Scientist: An aspartate on one of the target's helices lies between two nanobody leucines and pairs with a nanobody arginine. The target is a flavodoxin-like domain-containing protein from Eubacteriales, possibly just one domain of it, and both chains are numbered sequentially, without an antibody scheme.

Target: MKIAIRYQSRGGNTKTVAEAISKIAGVRAQAIGVPLEEPVDLLYVGGGVYKWDIDPDLKAYLRTLDSNLVKSIAAFSTAGGMDGARKIGALAKEKGICVCEKTLPVKVFLTNHAAFGSKGYFDLSEKQLHAVREFVKNTAGQ

Starting nanobody: DVQLQASGGGSVQAGGSLRLSCVASQNISSIFLMGWYRQVPGSQRERVALITRAGADYAGSVEGRFTISRDNAKNSIYLQMNNLKPEDSAVYYCRALKGEEYWGQGTQVTVSS

Structure prediction before any mutation:
């Protein structure tokens, strides 16, 4: 199975989640500006939620994808209240890409420096790390 | 590592047009995303338009009036700005996303009533 991981992150919270997925899946996490060098079976793709929407960069990235390049996606997101991962999945479906039903929406609280973007590498809680492991297991069969 | 040079700003009366240009130091066919942002003093930079090989995306406030385009042969993107309004007055910045984010120096657009 060919797996890739791509993320959009302003403050680093989504990058932290992508790197946790990377550690479990054994695949380097890279920003959305890095092209896929070959077709993949599963793309983990994620982003932050800003002003109740995903970042326009991520929307533009999703529009460049197609089912010949990416067989399926598994979406993840960071937000205080909105499920950005569901929005990512919906846009990928418009491109004809298969979408894993399981998503990984990670809640981020302002008291954890999310509002300042000061820690792109802020540690996930044990509960959040468990959720990441279950997400990878249910999407990649690991 | 991508250098961007923006030009074409200036002063114009409301209802007028301007065309901004941004030249990249690298072949833009290798650049995933390019775009235009603008900033008025005291505010954050805001997206105006983005372009990828899959097409263009616009802020709602400029849709129908502004057009972003690419010319790969000239390593350039453009912003055609029509029916300009005083609210469009800002410093306009070119941006490229190629793994890392790169910014141009900006060009001033001033629209008079």
């Amino acid at each position: 199975m060919k797996i890739a991981i791509r993320y959009q992150s302003r403050g680093g919270n989504t990058k932290t989640v992508a790197e946790a997925i990377s550690k479990i899946a054994g695949v380097r996490a890279q920003a959305i500006g890095v092209p896929l060098e070959e077709p993949v079976d599963l793309l983990y793709v994620g982003g932050g939620v800003y002003k109740w929407d995903i970042d326009p960069d991520l929307k533009a990235y999703l529009r460049t994808l197609d089912s010949n390049l990416v067989k399926s996606i598994a979406a993840f997101s960071t937000a205080g209240g909105m499920d950005g991962a569901r929005k990512i999945g919906a846009l990928a479906k418009e491109k004809g890409i298969c979408v894993c039903e399981k998503t990984l929406p990670v809640k981020v609280f302002l008291t954890n420096h999310a509002a300042f973007g000061s820690k792109g590498y802020f540690d996930l809680s044990e509960k959040q790390l468990h959720a990441v492991r279950e997400f990878v297991k249910n999407t990649a069969g690991q | 590592d991508v250098q961007l040079q923006a030009s074409g700003g200036g002063s114009v009366q409301a209802g007028g047009s301007l065309r901004l240009s941004c030249v990249a130091s690298q072949n833009i066919s290798s650049i995933f995303l390019m775009g235009w942002y603008r900033q008025v003093p005291g505010s954050q930079r805001e997206r105006v338009a983005l372009i990828t090989r899959a097409g263009a995306d616009y802020a709602g406030s400029v849709e129908g009036r502004f057009t972003i385009s690419r010319d790969n042969a000239k390593n350039s993107i453009y912003l055609q700005m029509n029916n300009l309004k005083p609210e469009d007055s800002a410093v306009y910045y070119c941006r490229a996303l190629k793994g890392e984010e790169y910014w141009g120096q900006g060009t001033q657009v001033t629209v008079s009533s």

Colleague: That is target D57. The structures and binding changes here are all computed, not measured. Each trial is compared with the reference, the best design so far.

Scientist: Binder F32, in CDR1, rests against target G33 and Y61, while the binder's own D57, in CDR2, forms a salt bridge with target R63. Does F32→R/D57→T loosen the hold?

Colleague: Yes, the predicted hold is much weaker, with no reliable pose. Losing the aromatic packing, the charge pair or both could explain it.

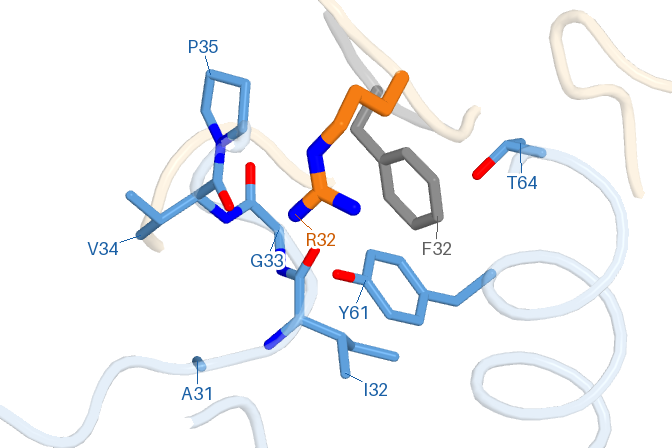
F32→R overlaid on the reference pose near target G33 and Y61, with the old side chain gray, the new one orange and target residues blue. Each close-up shows one of several predicted models, with close polar atoms joined by dashes; a bond that most other predictions lack is treated as absent in the text.

Scientist: Binder L33 lies against target D57. Characterise the outcome of L33→F.

Colleague: Severely impaired binding is predicted, and the binder has no convincing placement. The ring may be too bulky here.

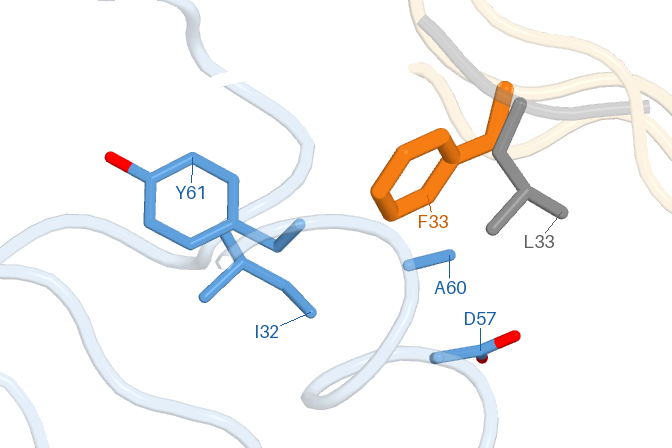
L33→F with target I32, D57, A60 and Y61.

Scientist: Binder T52, in CDR2, contacts target T64. Does T52→L make it bind better?

Colleague: No, it is predicted to bind far worse, without a dependable pose. Leucine is longer and lacks the hydroxyl, so it may fit poorly against the helix.

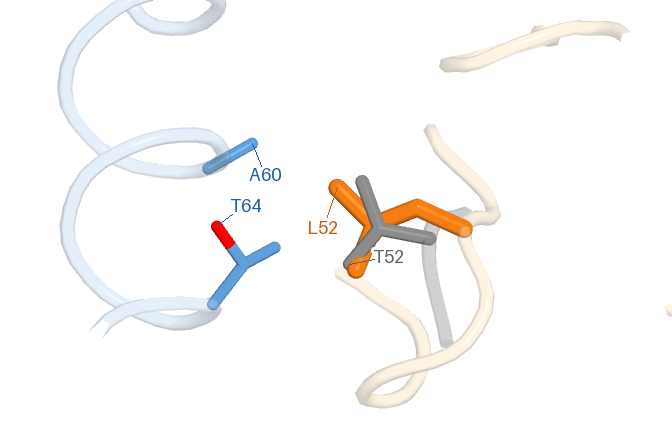
T52→L with target A60 and T64.

Scientist: Does F32→Y/L33→A, changing the binder residues on target G33, Y61 and D57, reduce the hold?

Colleague: Yes, the modelled hold drops sharply and the pose is uncertain. Tyrosine adds a hydroxyl and alanine removes packing surface, but their effects can't be separated.

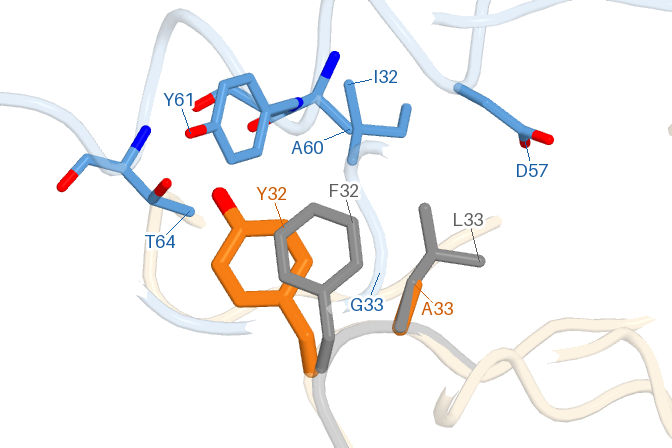
F32→Y/L33→A overlaid on the reference pose near target G33, D57 and Y61.

Scientist: Binder L97, in CDR3, also leans on target D57. What is the outcome of L97→I?

Colleague: Impaired binding, by prediction. Isoleucine still touches target D57, so the contacts don't explain it. Branching nearer the backbone may fit less well.

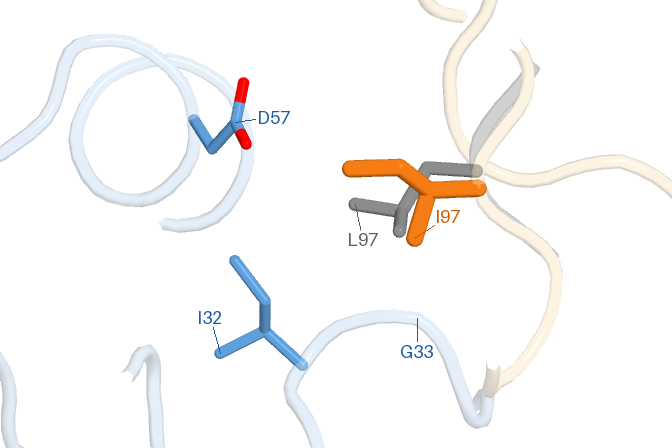
L97→I with target I32, G33 and D57.

Scientist: Does L97→W, at that same contact, improve binding?

Colleague: No, computed binding is far worse, and no trustworthy pose emerges. Together with isoleucine, that suggests leucine's size and shape both matter.

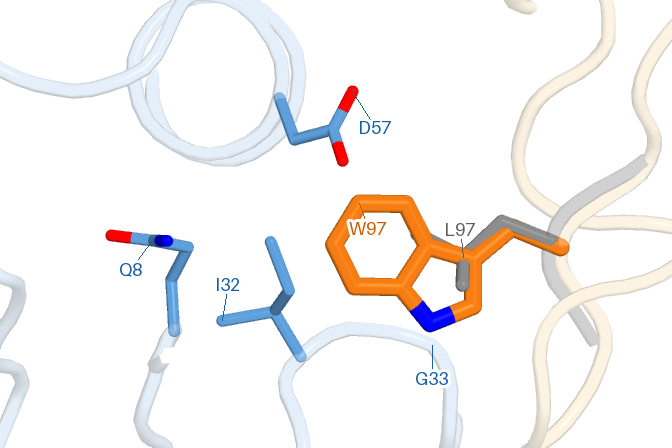
L97→W overlaid on the reference pose near target I32, G33 and D57.

Scientist: Binder K98 only grazes target G33. Does K98→S weaken the hold?

Colleague: No, the predicted hold becomes much firmer, and this is the new reference. Serine also just grazes G33, but binder F32 gains contact with target A60. Removing a long, charged side chain may let the loops settle better.

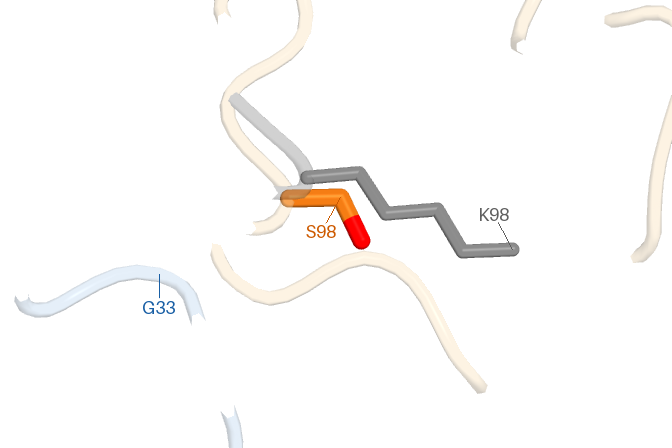
K98→S with target G33.

Scientist: Binder F32 now touches target G33, A60 and Y61, and binder R95 forms the salt bridge with target D57. Characterise F32→Y/R95→Y.

Colleague: Greatly impaired binding is expected, with no credible pose. Tyrosine can't replace arginine's positive charge, though the hydroxyl added at 32 could also be responsible.

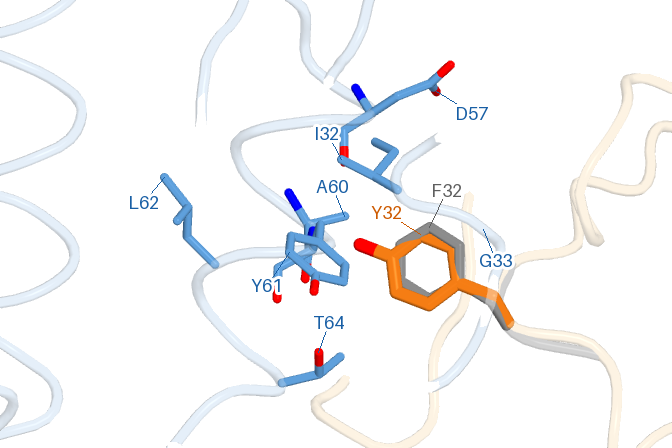
F32→Y overlaid on the reference pose near target G33, A60 and Y61.

Scientist: With S98 in place, binder L33 still meets target D57. Does L33→F help binding here?

Colleague: No, predicted binding falls steeply. The ring contacts target I32, A60 and Y61 instead, while binder F32 loses target A60 and picks up P35. The new ring seems to displace its neighbour.

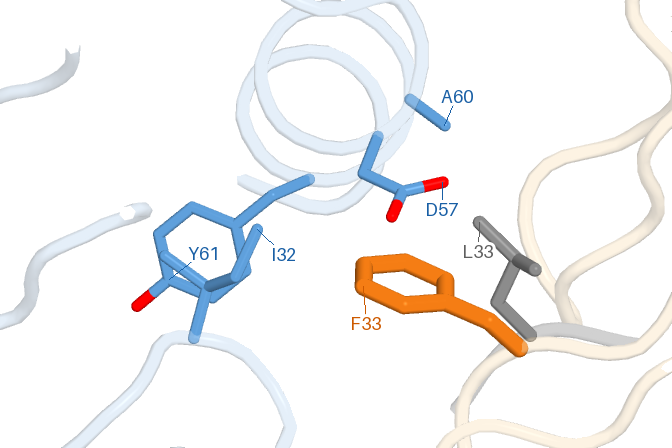
L33→F with target I32, D57, A60 and Y61.

Scientist: Binder R53, in CDR2, rests on target T64 and hydrogen-bonds to its backbone. Does R53→S reduce the hold?

Colleague: No, the modelled hold is about the same, and the reference keeps R53. Serine hardly reaches T64, so those contacts apparently contribute little.

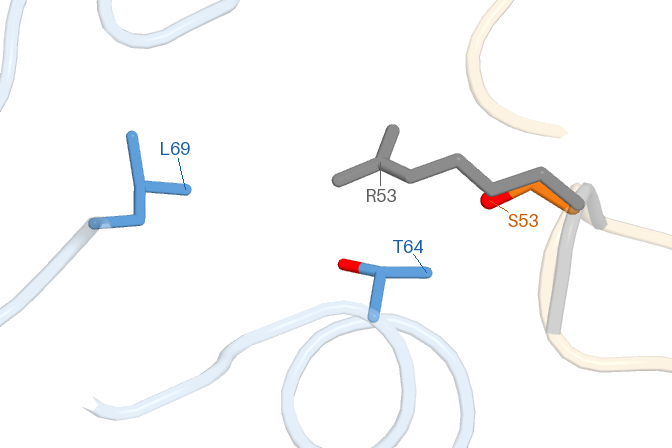
R53→S with target T64 and L69.

Scientist: What about R53→T/R95→D, changing the binder arginines that meet target T64 and D57?

Colleague: Heavily impaired binding is predicted, with no reliable placement. Aspartate at 95 would put a negative charge against another. That is the likelier cause, since 53 tolerates serine, but neither substitution is tested alone.

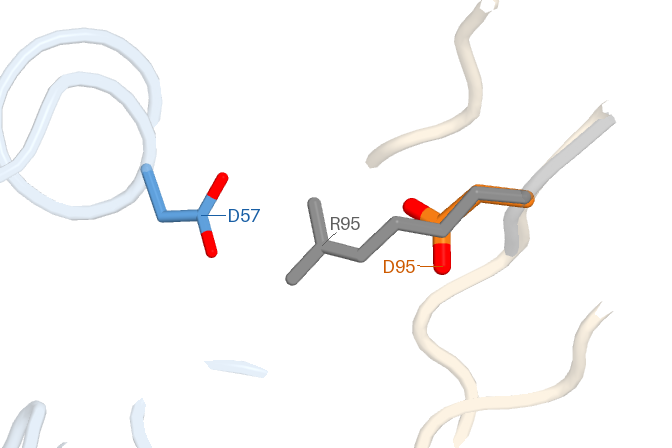
R95→D overlaid on the reference pose near target D57.

Scientist: Binder L50 sits against target P56, and binder G99 now just brushes target A31, G33 and V34. Does L50→M/G99→E make it bind better?

Colleague: Yes, predicted binding goes up, and both substitutions join the reference. M50 keeps the P56 contact and E99 packs against target V34, while binder T52 eases off target T64. Flexible methionine may mould to the proline, or glutamate's carbon chain may add useful packing; neither can be credited alone.

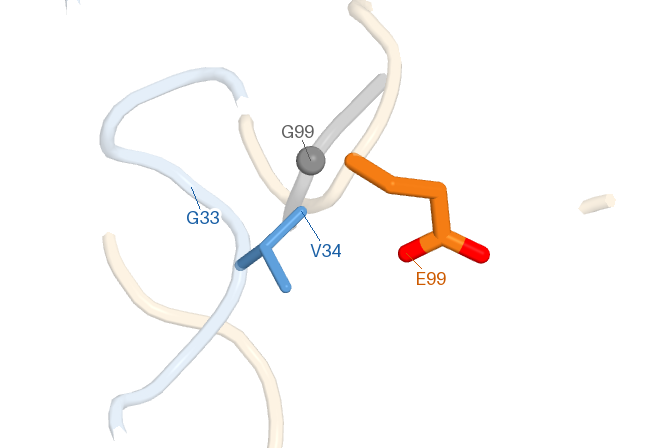
G99→E with target G33 and V34.

Scientist: Binder L33 remains on target D57, and T52 only skims target A60 and T64. Does L33→F/T52→L loosen the hold?

Colleague: Yes, the computed hold is far weaker. F33 stays on target D57 and L52 contacts A60, but the pose shifts. Binder F32 loses target I32 and A60, M50 moves from target P56 to D57, L97 reaches target G33, and E99 pairs with target R28. The extra bulk probably pushes the binder out of position.

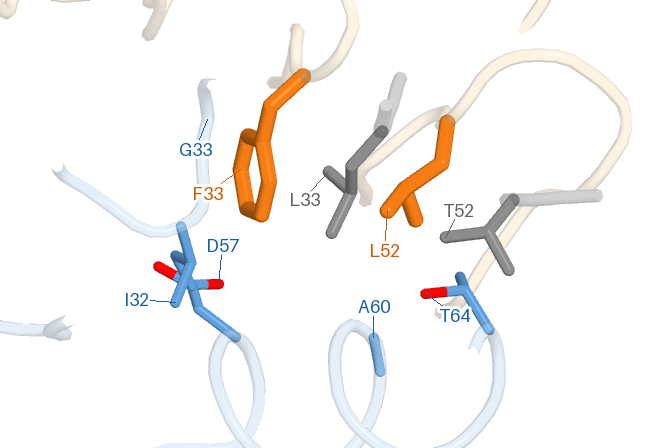
L33→F/T52→L with target D57, A60 and T64.

Scientist: Characterise T52→Q/E99→S, given binder T52's light touch on target A60 and T64, and E99's packing on target V34.

Colleague: The prediction is badly impaired binding, with an unresolved pose. Glutamine may be too long, as leucine seems to be, or serine too short to reach V34.

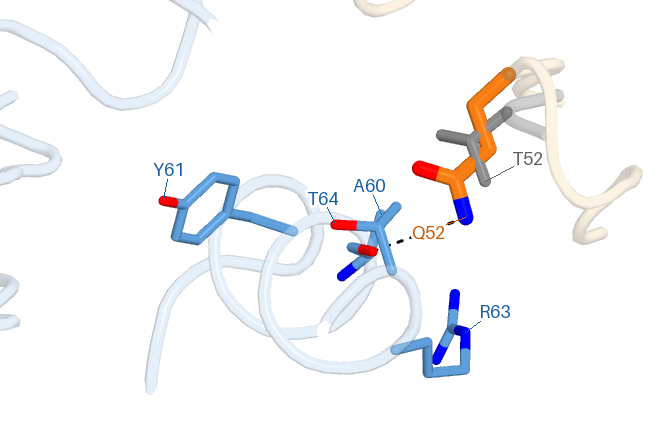
T52→Q with target A60, Y61, R63 and T64.

Scientist: Does L33→F/E99→G, altering the contacts with target D57 and V34, improve binding?

Colleague: No, it is expected to bind much worse, and no pose is convincing. L33→F alone does that in earlier trials, so this says little about glycine.

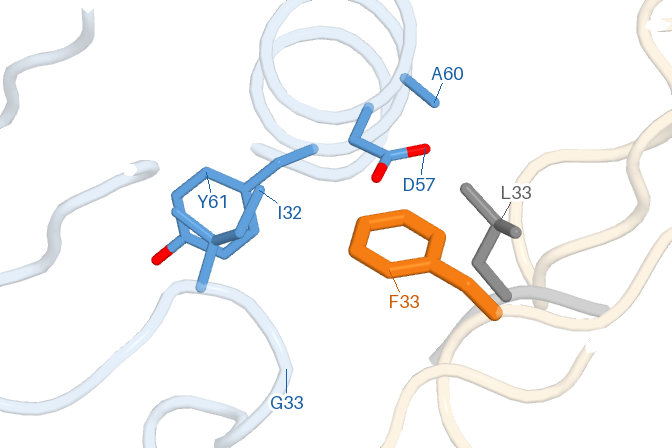
L33→F with target I32, D57, A60 and Y61.

Scientist: Binder T52 scarcely meets target A60 and T64 in this reference. Does T52→L by itself reduce the hold?

Colleague: Yes, the predicted hold is greatly reduced, with no dependable pose. A light contact apparently needn't mean there is room to spare.

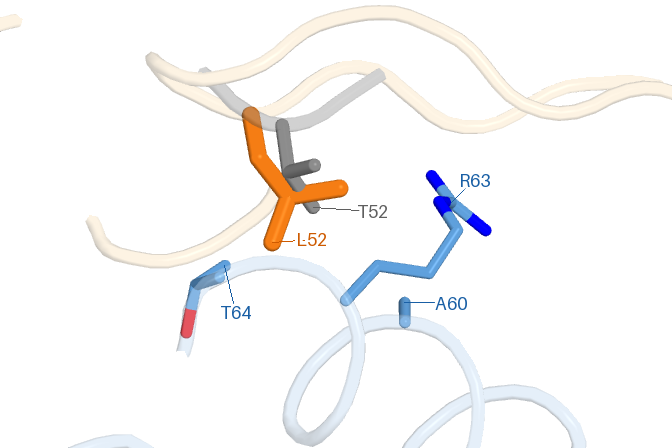
T52→L with target A60, R63 and T64.

Scientist: And what is the outcome of L33→F alone in this reference, where the leucine touches target D57?

Colleague: Strongly impaired binding, as modelled. F33 contacts target I32, G33, A60 and Y61, while binder F32 trades target I32 and A60 for P35 and T64. Binder M50 gains target D57, and A54 loses target R63. Again, the two rings seem to compete for one patch.

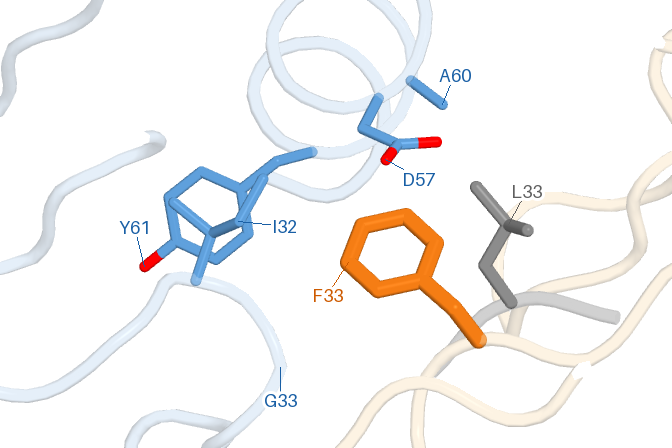
L33→F with target I32, G33, A60 and Y61.

Scientist: Binder S98 lightly brushes target G33 and V34. Does S98→W make it bind better?

Colleague: No, predicted binding stays about the same, so S98 stays. Tryptophan only skims target G33, V34 and P35. Bulk seems tolerated, which suggests that lysine's drawback is its charge or flexibility.

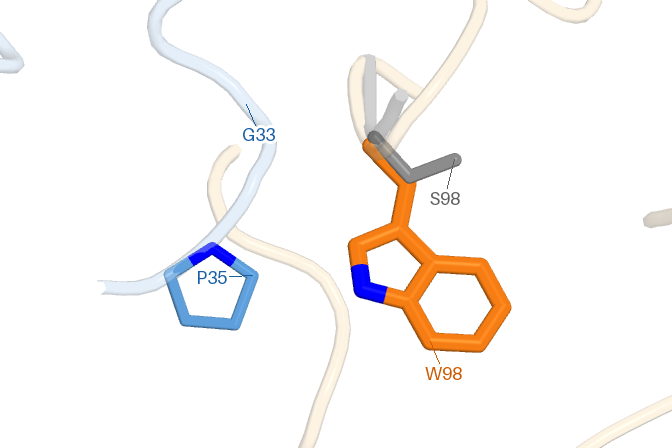
S98→W with target G33 and P35.

Scientist: Which design is best overall?

Colleague: The one carrying L50→M/K98→S/G99→E. It is predicted to bind far better than the start, with moderate confidence in its interface.

Final nanobody: DVQLQASGGGSVQAGGSLRLSCVASQNISSIFLMGWYRQVPGSQRERVAMITRAGADYAGSVEGRFTISRDNAKNSIYLQMNNLKPEDSAVYYCRALSEEEYWGQGTQVTVSS

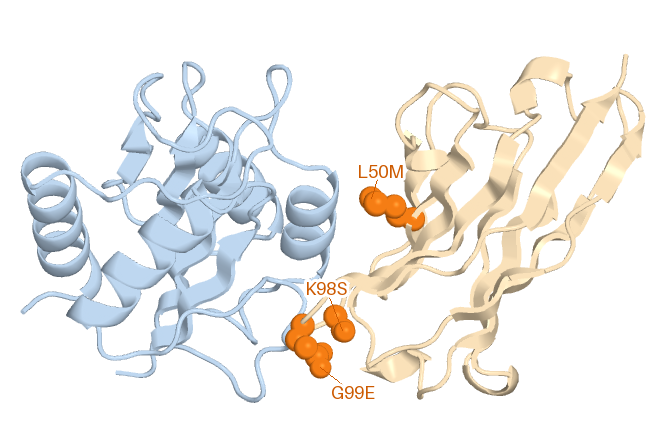
The final complex, with the target pale blue, the binder pale orange and the side chains that differ from the start as orange spheres.

Scientist: So what does this target want from a binder?

Colleague: The predictions favor leucines at binder 33 and 97 against target D57, with R95 supplying the opposite charge, and F32 on target I32, G33, A60 and Y61. The case for F32 and R95 is less direct, since they only change alongside other substitutions.

Around that core, they favor a small residue like threonine at binder 52, and the combination of M50 on target P56 with E99 on target V34. Binder A54 contacts target R63 and T64 but is untested. Position 53 accepts arginine or serine, and 98 does better uncharged, as serine or tryptophan.

They disfavor lysine at 98, phenylalanine at 33, leucine at 52, isoleucine or tryptophan at 97, and probably any loss of positive charge at 95. Above all, avoid adding bulk against the target's helix.